# A nanobody against a YopX domain protein

The target is a YopX protein domain-containing protein from a marine sediment metagenome.

Target sequence: MVGRVAKLRRGVKWVDEGDWYYREWVIFRRGGFSMARHYTAYKGEGYIVDWKLRDVVALIDKVEAGESIPDHNKRTPYI

Starting nanobody (VHH): QVQLQESGGGLVQAGGSLRLSCAASGITISRKFMAWYRQTPGKQRERIAIIFSGGDTDYVDSVKGRFTISRDDAKNTMYLQMNSLIPEDTAVYYCNLLLVKDGELLYFWGRGTQVTVSS

This is the structural model for those sequences.
């Protein structure tokens, strides 16, 4: 039961199959047995990554407010 | 209306290969989140491969290096290339598309295709 909506910002929704939705960003938990767990979020060409869901959600709020975020939370979105 | 149709499943010997296809209609798959899941009887379905909106991919550890997800925008079709198959890969494989629309996240599913790997 750890990690559901406890302590998350208002408006973060847990979605079927373990994904999250916040302000039109889709958030995925990534990593596995052999890789460190982390979270990635996508909206259009926007991309955010951090180790904790709460931190990804906070970064979403900064981006939506027009603030810049550190480059290590943001990869080149080309491909 | 959105429809997803899998094909390419079947019986294959261990060590063999299969390529699954998921043809989409009613929606363009370009820049959508799409995934392959699989399910064995009595277990929860498992997402094994995903292609993200930007084209980036990820896999569960059990299939890394053996399976490759891809899509062909011109054919509106997603693929799963499955190499070095083992009996543990036996499952029903499902195509999945995630759509963000009007403030909602919508999941669309195919009917599934059976893959059976014999020893």
């Amino acid at each position: 039961m750890v990690g559901r909506v406890a302590k998350l910002r208002r408006g973060v929704k847990w979605v079927d199959e373990g994904d999250w939705y916040y302000r039109e960003w889709v958030i995925f938990r990534r990593g596995g047995f052999s890789m460190a767990r982390h979270y990635t979020a996508y909206k259009g060409e926007g991309y955010i990554v951090d180790w904790k869901l709460r931190d990804v959600v906070a970064l979403i709020d900064k981006v939506e407010a027009g603030e810049s975020i550190p480059d290590h939370n943001k990869r080149t979105p080309y491909i | 209306q959105v429809q997803l149709q899998e094909s390419g499943g079947g019986l294959v010997q261990a060590g063999g290969s299969l390529r699954l296809s998921c043809a989409a209609s009613g929606i363009t798959i370009s820049r959508k989140f799409m995934a392959w899941y699989r399910q064995t009887p009595g277990k929860q379905r498992e997402r094994i491969a995903i292609i993200f909106s930007g084209g980036d991919t990820d896999y569960v550890d059990s299939v890394k290096g053996r399976f490759t997800i891809s899509r062909d925008d011109a054919k509106n079709t997603m693929y799963l290339q499955m190499n070095s198959l083992i009996p543990e890969d036996t499952a029903v494989y499902y195509c999945n598309l995630l759509l963000v629309k009007d403030g909602e996240l919508l999941y669309f599913w195919g009917r599934g295709t059976q893959v059976t790997v014999s020893s």

All structures and binding changes here are computed predictions, not measurements. Numbering is sequential along each chain and follows no antibody scheme.

The site lies mostly on the target's strands. Binder Phe33, Ile50, Phe52 and Leu98 gather around target Phe28, while binder Asp56 and Asp58 pair with target Arg30. CDR3 covers target Val15, Tyr21, Glu24 and Val26, and framework arginines meet target Glu17 and Asp19. Each variant is made from the working design, the best so far, and compared with it.

## CDR1 and CDR2 near target Phe28 and Tyr42

Upon mutation to F33W and T57E, the complex is predicted to form less readily. Binder Phe33 rests on target Val26, Phe28 and Tyr42, while binder Thr57 only grazes target Arg30. The variant cannot be placed reliably, so its contacts are unknown. The larger indole may crowd the patch, but the glutamate could also be responsible. Neither mutation is kept.

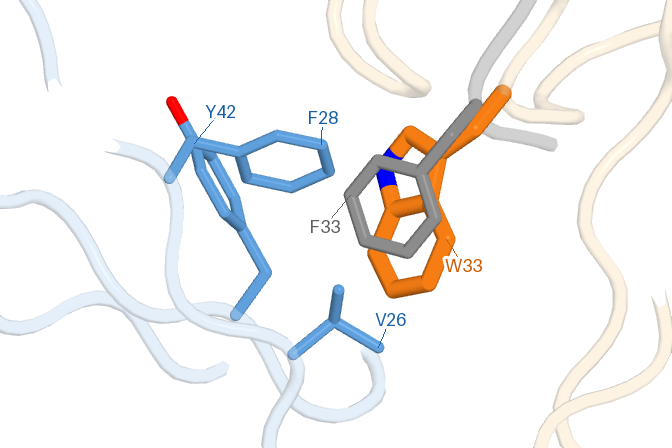
F33W beside target Val26, Phe28 and Tyr42, with the old side chain gray, the new one orange and target residues blue. The close-ups each come from a single predicted structure, whose polar contacts are dashed; a bond that most other predictions lack is treated as absent in the text.

Following S53P and D56E, the binder is predicted to bind more strongly. Glu56 keeps the salt bridge to target Arg30 and, being a carbon longer than aspartate, also reaches target Tyr42 with a hydrogen bond. Pro53 gives up serine's faint contact with target Tyr42 and Gly44, though it may stiffen CDR2. Binder Arg47 also settles against target Phe28. Both mutations enter the working design, and they share the credit.

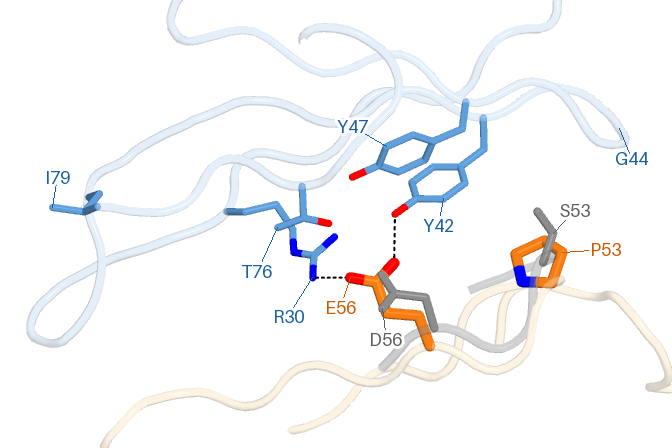
D56E and S53P, with target residues including Arg30, Tyr42 and Gly44.

Were the binder to take on F33N and G103K, the expected result would be a loss of binding. Asn33 retains target Phe28 but lets go of Val26 and Tyr42, suggesting that a small polar amide covers this patch poorly. Lys103 keeps glycine's backbone hydrogen bond to target Tyr21 and adds contact with target Glu24, while binder Glu104 loses its own backbone bond to that tyrosine. The pair is dropped.

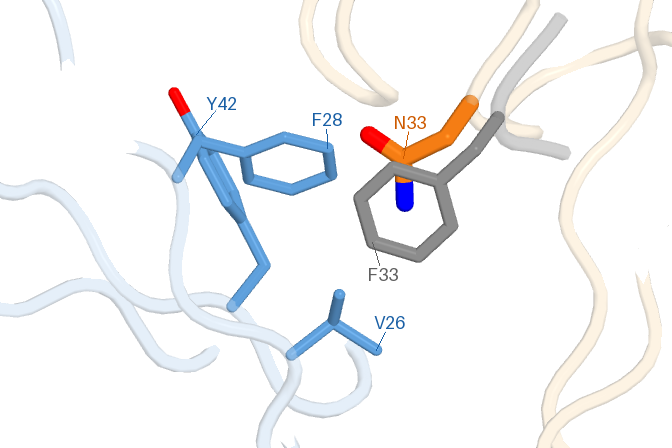
F33N with target Val26, Phe28 and Tyr42.

As long as F33Y and E104I are included, the binder is predicted to fall far behind the working design. Tyr33 still meets target Phe28 and Tyr42 but misses Val26, and Ile104 lacks the backbone bond to target Tyr21. Binder Arg31 also loses a salt bridge to target Glu45, and binder Val100 leaves target Glu24. Both loops seem disturbed, and neither mutation can be singled out.

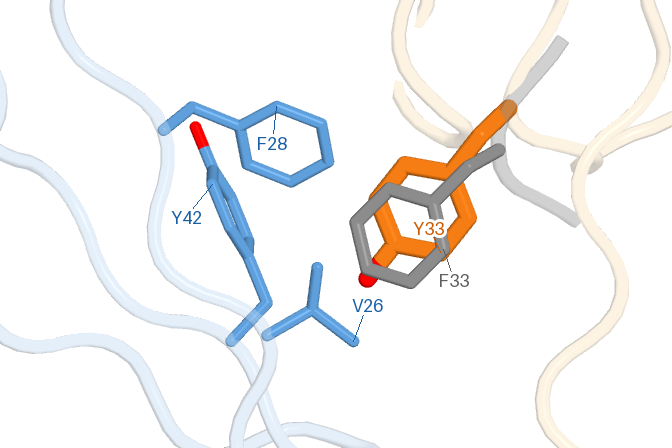
F33Y against target Val26, Phe28 and Tyr42.

## Target Arg30 and the adjoining hydrophobic patch

The D58Q and E104Y variant is expected to lose much of its affinity. Binder Asp58 lies against target Arg30 in a salt bridge, which neutral glutamine cannot form. That is a plausible cost, but tyrosine might also upset the backbone bond between binder position 104 and target Tyr21. No dependable model of the complex emerges to distinguish the two.

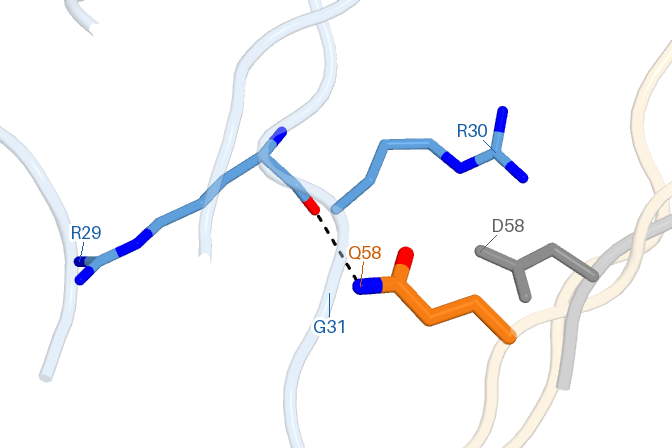
D58Q near target Arg29, Arg30 and Gly31.

The binder is modified through I50T and L98W, and its predicted affinity falls sharply. Binder Ile50 and Leu98 both press on target Phe28, with the leucine also touching target Val26. Threonine offers less hydrophobic surface, and tryptophan needs much more room. Either could spoil the fit, though the variant's position on the target is too uncertain to tell.

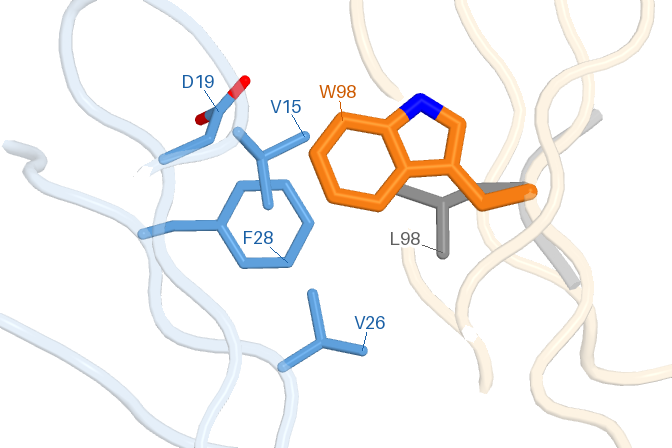
L98W among target Val15, Asp19, Val26 and Phe28.

Upon mutation to F33Y and D58S, the modelled complex forms far less readily. Serine removes a charge that pairs with target Arg30, and tyrosine adds a hydroxyl to the ring lying on target Val26, Phe28 and Tyr42. The new contacts are unresolved. Tyr33 now appears in two large losses with different partners, which casts suspicion on the hydroxyl without isolating it.

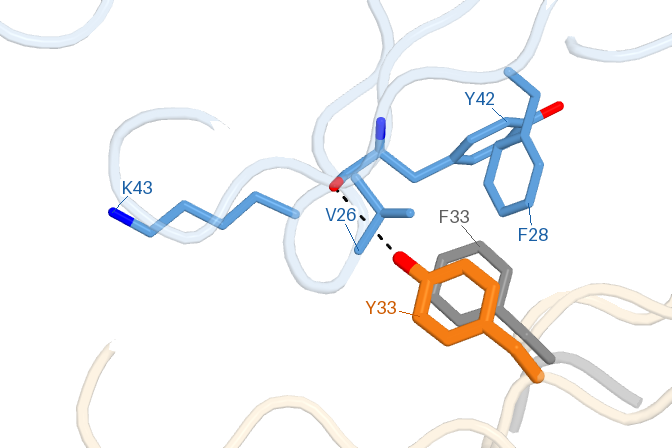
F33Y with target Val26, Phe28, Tyr42 and Lys43.

Following F33L and F52W, the binder is predicted to bind much more weakly. The two binder phenylalanines share target Phe28 and Tyr42, with Phe52 also lying along target Arg30. The variant finds no convincing placement. Shrinking one side chain while enlarging the other probably fails to reproduce the surface that the paired rings present.

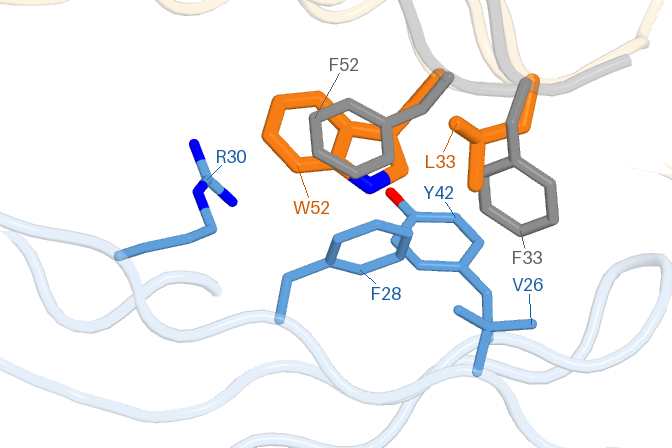
F52W and F33L with target Val26, Phe28, Arg30 and Tyr42.

Were the binder to adopt F52Y and E104L, the computed result would be weaker binding. Tyr52 touches target Phe28, Arg30 and Tyr42 just as phenylalanine does, so its contacts do not explain the loss. Leu104 gives up the backbone bond to target Tyr21, which may matter, although a cost from the added hydroxyl remains possible.

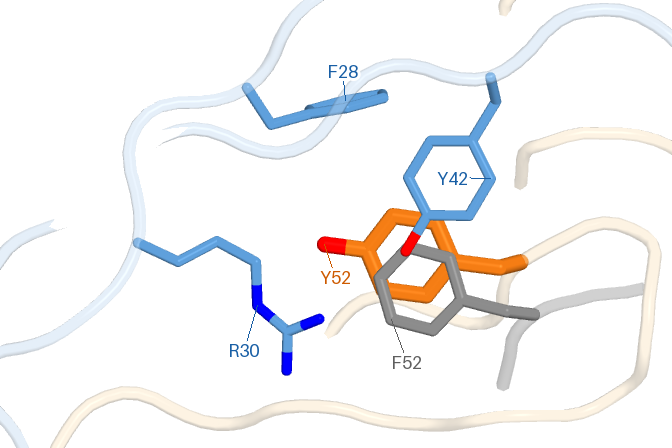
F52Y beside target Phe28, Arg30 and Tyr42.

As long as it carries R31T and D58I, the binder is expected to underperform the working design. Thr31 loses the salt bridge to target Glu45. Ile58 still leans on target Arg30 but cannot pair with its charge. Contacts also lapse between binder Phe33 and target Val26, binder Phe52 and target Arg30, and binder Glu56 and target Tyr42. The salt bridges may help to seat these neighbours.

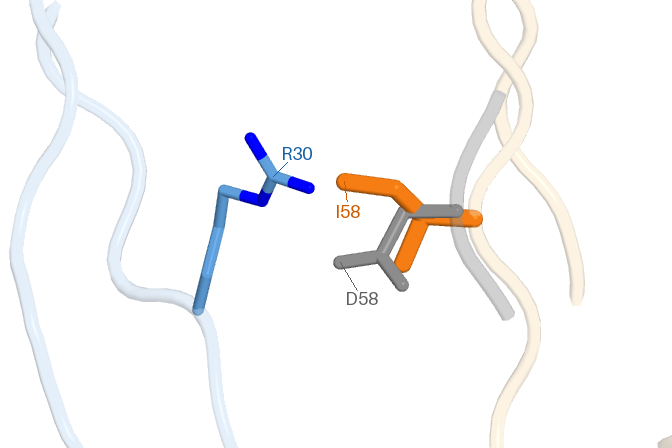
D58I next to target Arg30.

## CDR3 near target Val15, Asp19 and Tyr21

The D58S and Y107L variant is predicted to lose affinity. Ser58 scarcely reaches target Arg30. Binder Tyr107 lies on target Val15 and Glu17 and hydrogen bonds to Asp19, whereas leucine touches target Gly3 and Val15 and has no hydroxyl to offer. Binder Arg31 and Leu105 also part from target Glu45 and Val26, respectively. Lost polar interactions at either mutated site could contribute.

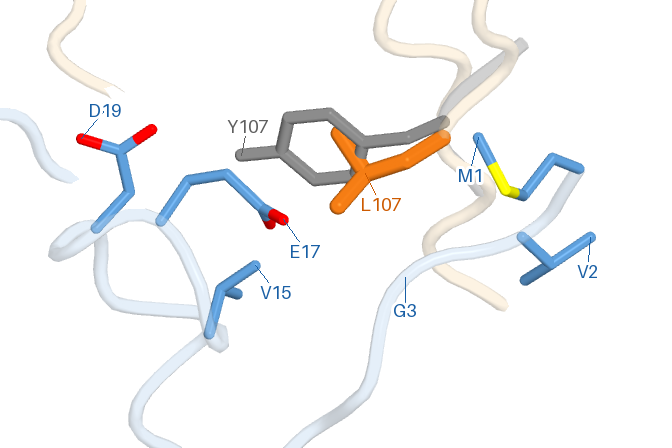
Y107L with target residues including Gly3, Val15, Glu17 and Asp19.

The binder is modified through K101S and G103S, and its predicted affinity rises sharply. Lys101 has no lasting target contact, but Ser101 makes a backbone hydrogen bond to target Tyr21. Ser103 keeps glycine's backbone bond to that tyrosine and adds one to target Lys13. Binder Asp102 also gains a backbone bond to target Tyr21, and binder Val100 reaches target Val26, while the hydrogen bonds from binder Glu56 to target Tyr42 and binder Glu104 to target Tyr21 disappear.

Because the new bonds involve backbone, the serines may act by favoring a loop shape that fits the target strand. Their separate effects are unknown. Both join Pro53 and Glu56 in the working design.

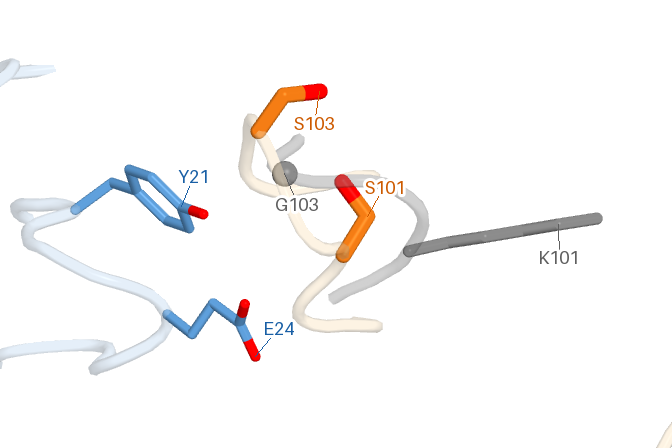
G103S and K101S near target Tyr21 and Glu24.

Upon mutation to F52L and L105K, the complex is predicted to form far less readily. Leucine at 52 removes a ring from target Phe28, Arg30 and Tyr42. Lysine at 105 brings a charge to where leucine covers target Tyr21 and Val26, and burying it there would probably be costly. Without a trustworthy structure for the variant, both explanations are tentative.

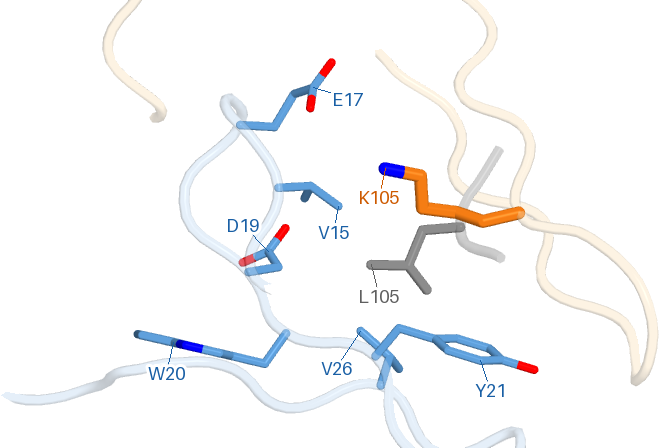
L105K, laid onto the earlier design's pose, with target residues including Val15, Tyr21 and Val26.

Following F52Y and Y107I, modelled binding is much weaker. Isoleucine can supply neither the ring that lies on target Val15 and Glu17 nor a hydroxyl for target Asp19. Tyr52 again accompanies a loss, so it may contribute too. How this variant sits on the target remains unclear.

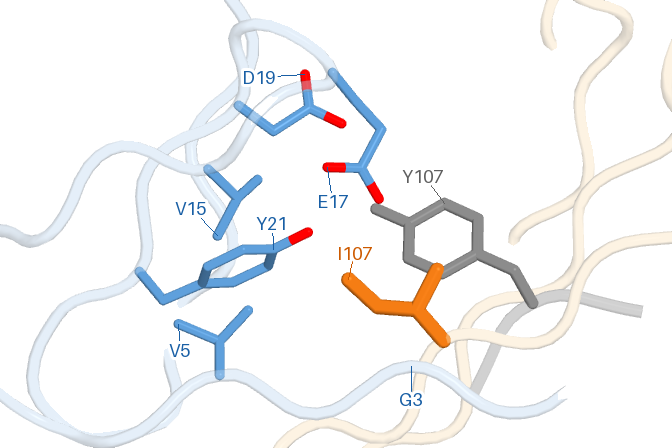
Y107I with target residues including Val15, Glu17 and Asp19.

Were the binder to take on S101R and E104M, the predicted result would be a loss of binding. Arg101 makes no stable contact, and the backbone bonds from binder positions 101 and 102 to target Tyr21 vanish, although binder Ser103 now rests against it. Met104, like glutamate, only brushes that tyrosine. The contacts suggest that a long side chain at 101 suits the loop poorly.

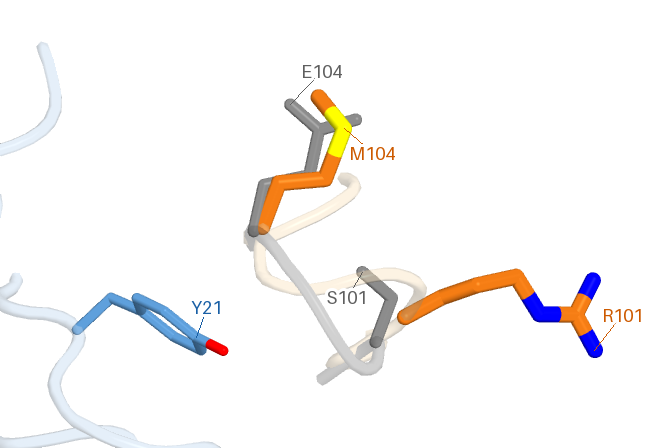
S101R and E104M around target Tyr21.

As long as V100Y and E104K are present, the binder is expected to trail the working design by a wide margin. Tyr100 keeps valine's contacts with target Tyr21 and Glu24 but loses Val26, while Lys104 stays peripheral. Backbone bonds break between binder Ser101 and Asp102 and target Tyr21, and between binder Ser103 and target Lys13. The bulky ring or the reversed charge may displace the loop.

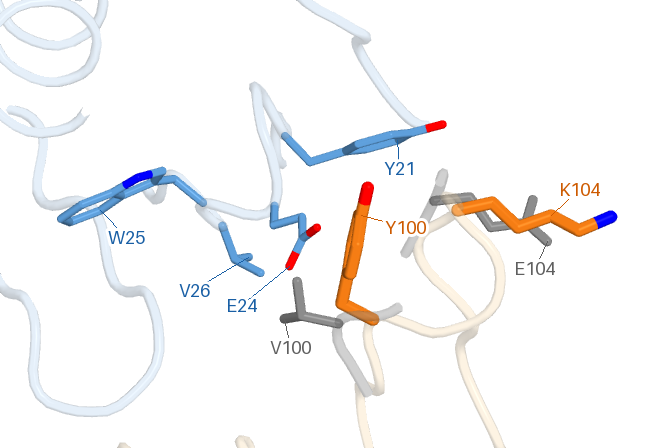
V100Y and E104K with target Tyr21, Glu24, Trp25 and Val26.

The S101I and Y107K variant is predicted to lose a great deal of affinity. Lys107 trades tyrosine's contacts with target Val15, Glu17 and Asp19 for a salt bridge to target Asp16. Binder Ile101 and Asp102 lose their backbone bonds to target Tyr21, as does binder Ser103 to target Lys13. The salt bridge and new hydrogen bonds from binder Ser103 and Glu104 apparently do not compensate.

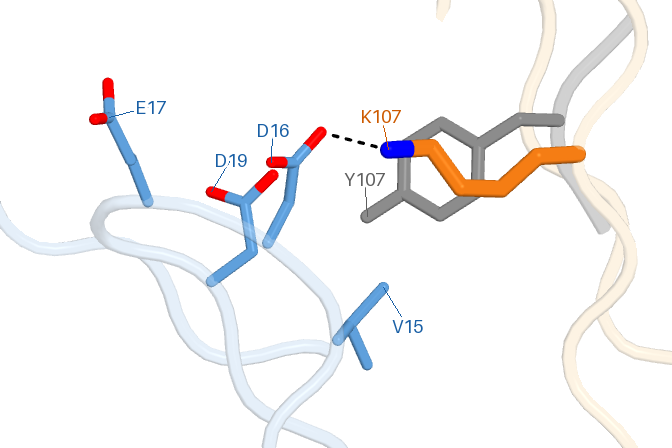
Y107K beside target Val15, Asp16, Glu17 and Asp19.

## The whole interface

The best design overall carries S53P, D56E, K101S and G103S. It is predicted to bind far better than the starting nanobody, with moderate confidence in the modelled interface.

Final sequence: QVQLQESGGGLVQAGGSLRLSCAASGITISRKFMAWYRQTPGKQRERIAIIFPGGETDYVDSVKGRFTISRDDAKNTMYLQMNSLIPEDTAVYYCNLLLVSDSELLYFWGRGTQVTVSS

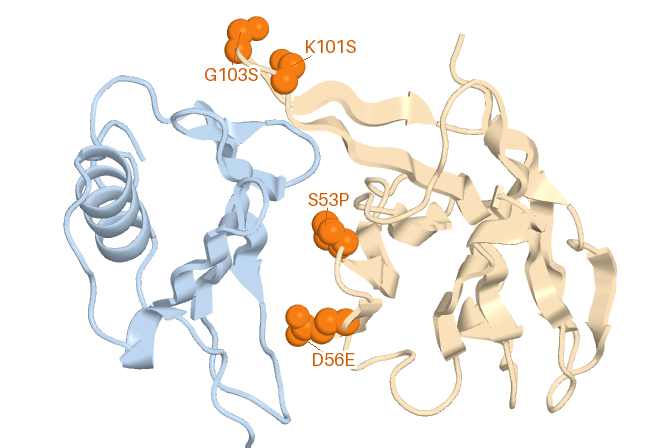
The final complex, with the target pale blue, the binder pale orange and the side chains changed by S53P, D56E, K101S and G103S as orange spheres.

The predictions favor a closely fitted hydrophobic centre, with binder Phe33, Ile50, Phe52 and Leu98 around target Phe28. Beside it, they favor acidic side chains at binder positions 56 and 58 to meet target Arg30, with Glu56 accompanied by Pro53.

In CDR3, they favor serines at 101 and 103, in a loop that makes backbone bonds to target Tyr21 and Lys13. Binder Val100 and Leu105 supply aliphatic cover for target Tyr21 and Val26, and binder Tyr107 combines packing on target Val15 and Glu17 with a hydrogen bond to Asp19.

Since the mutations come in pairs, advice on any single position is an inference. On that basis, the predictions argue against resizing the central hydrophobic residues or making them more polar, neutralizing Asp58, and replacing Tyr107. They also discourage bulk at binder positions 100 and 101 and a positive charge at 105, and they give no support to replacing binder Glu104, despite its slight contact in the final complex.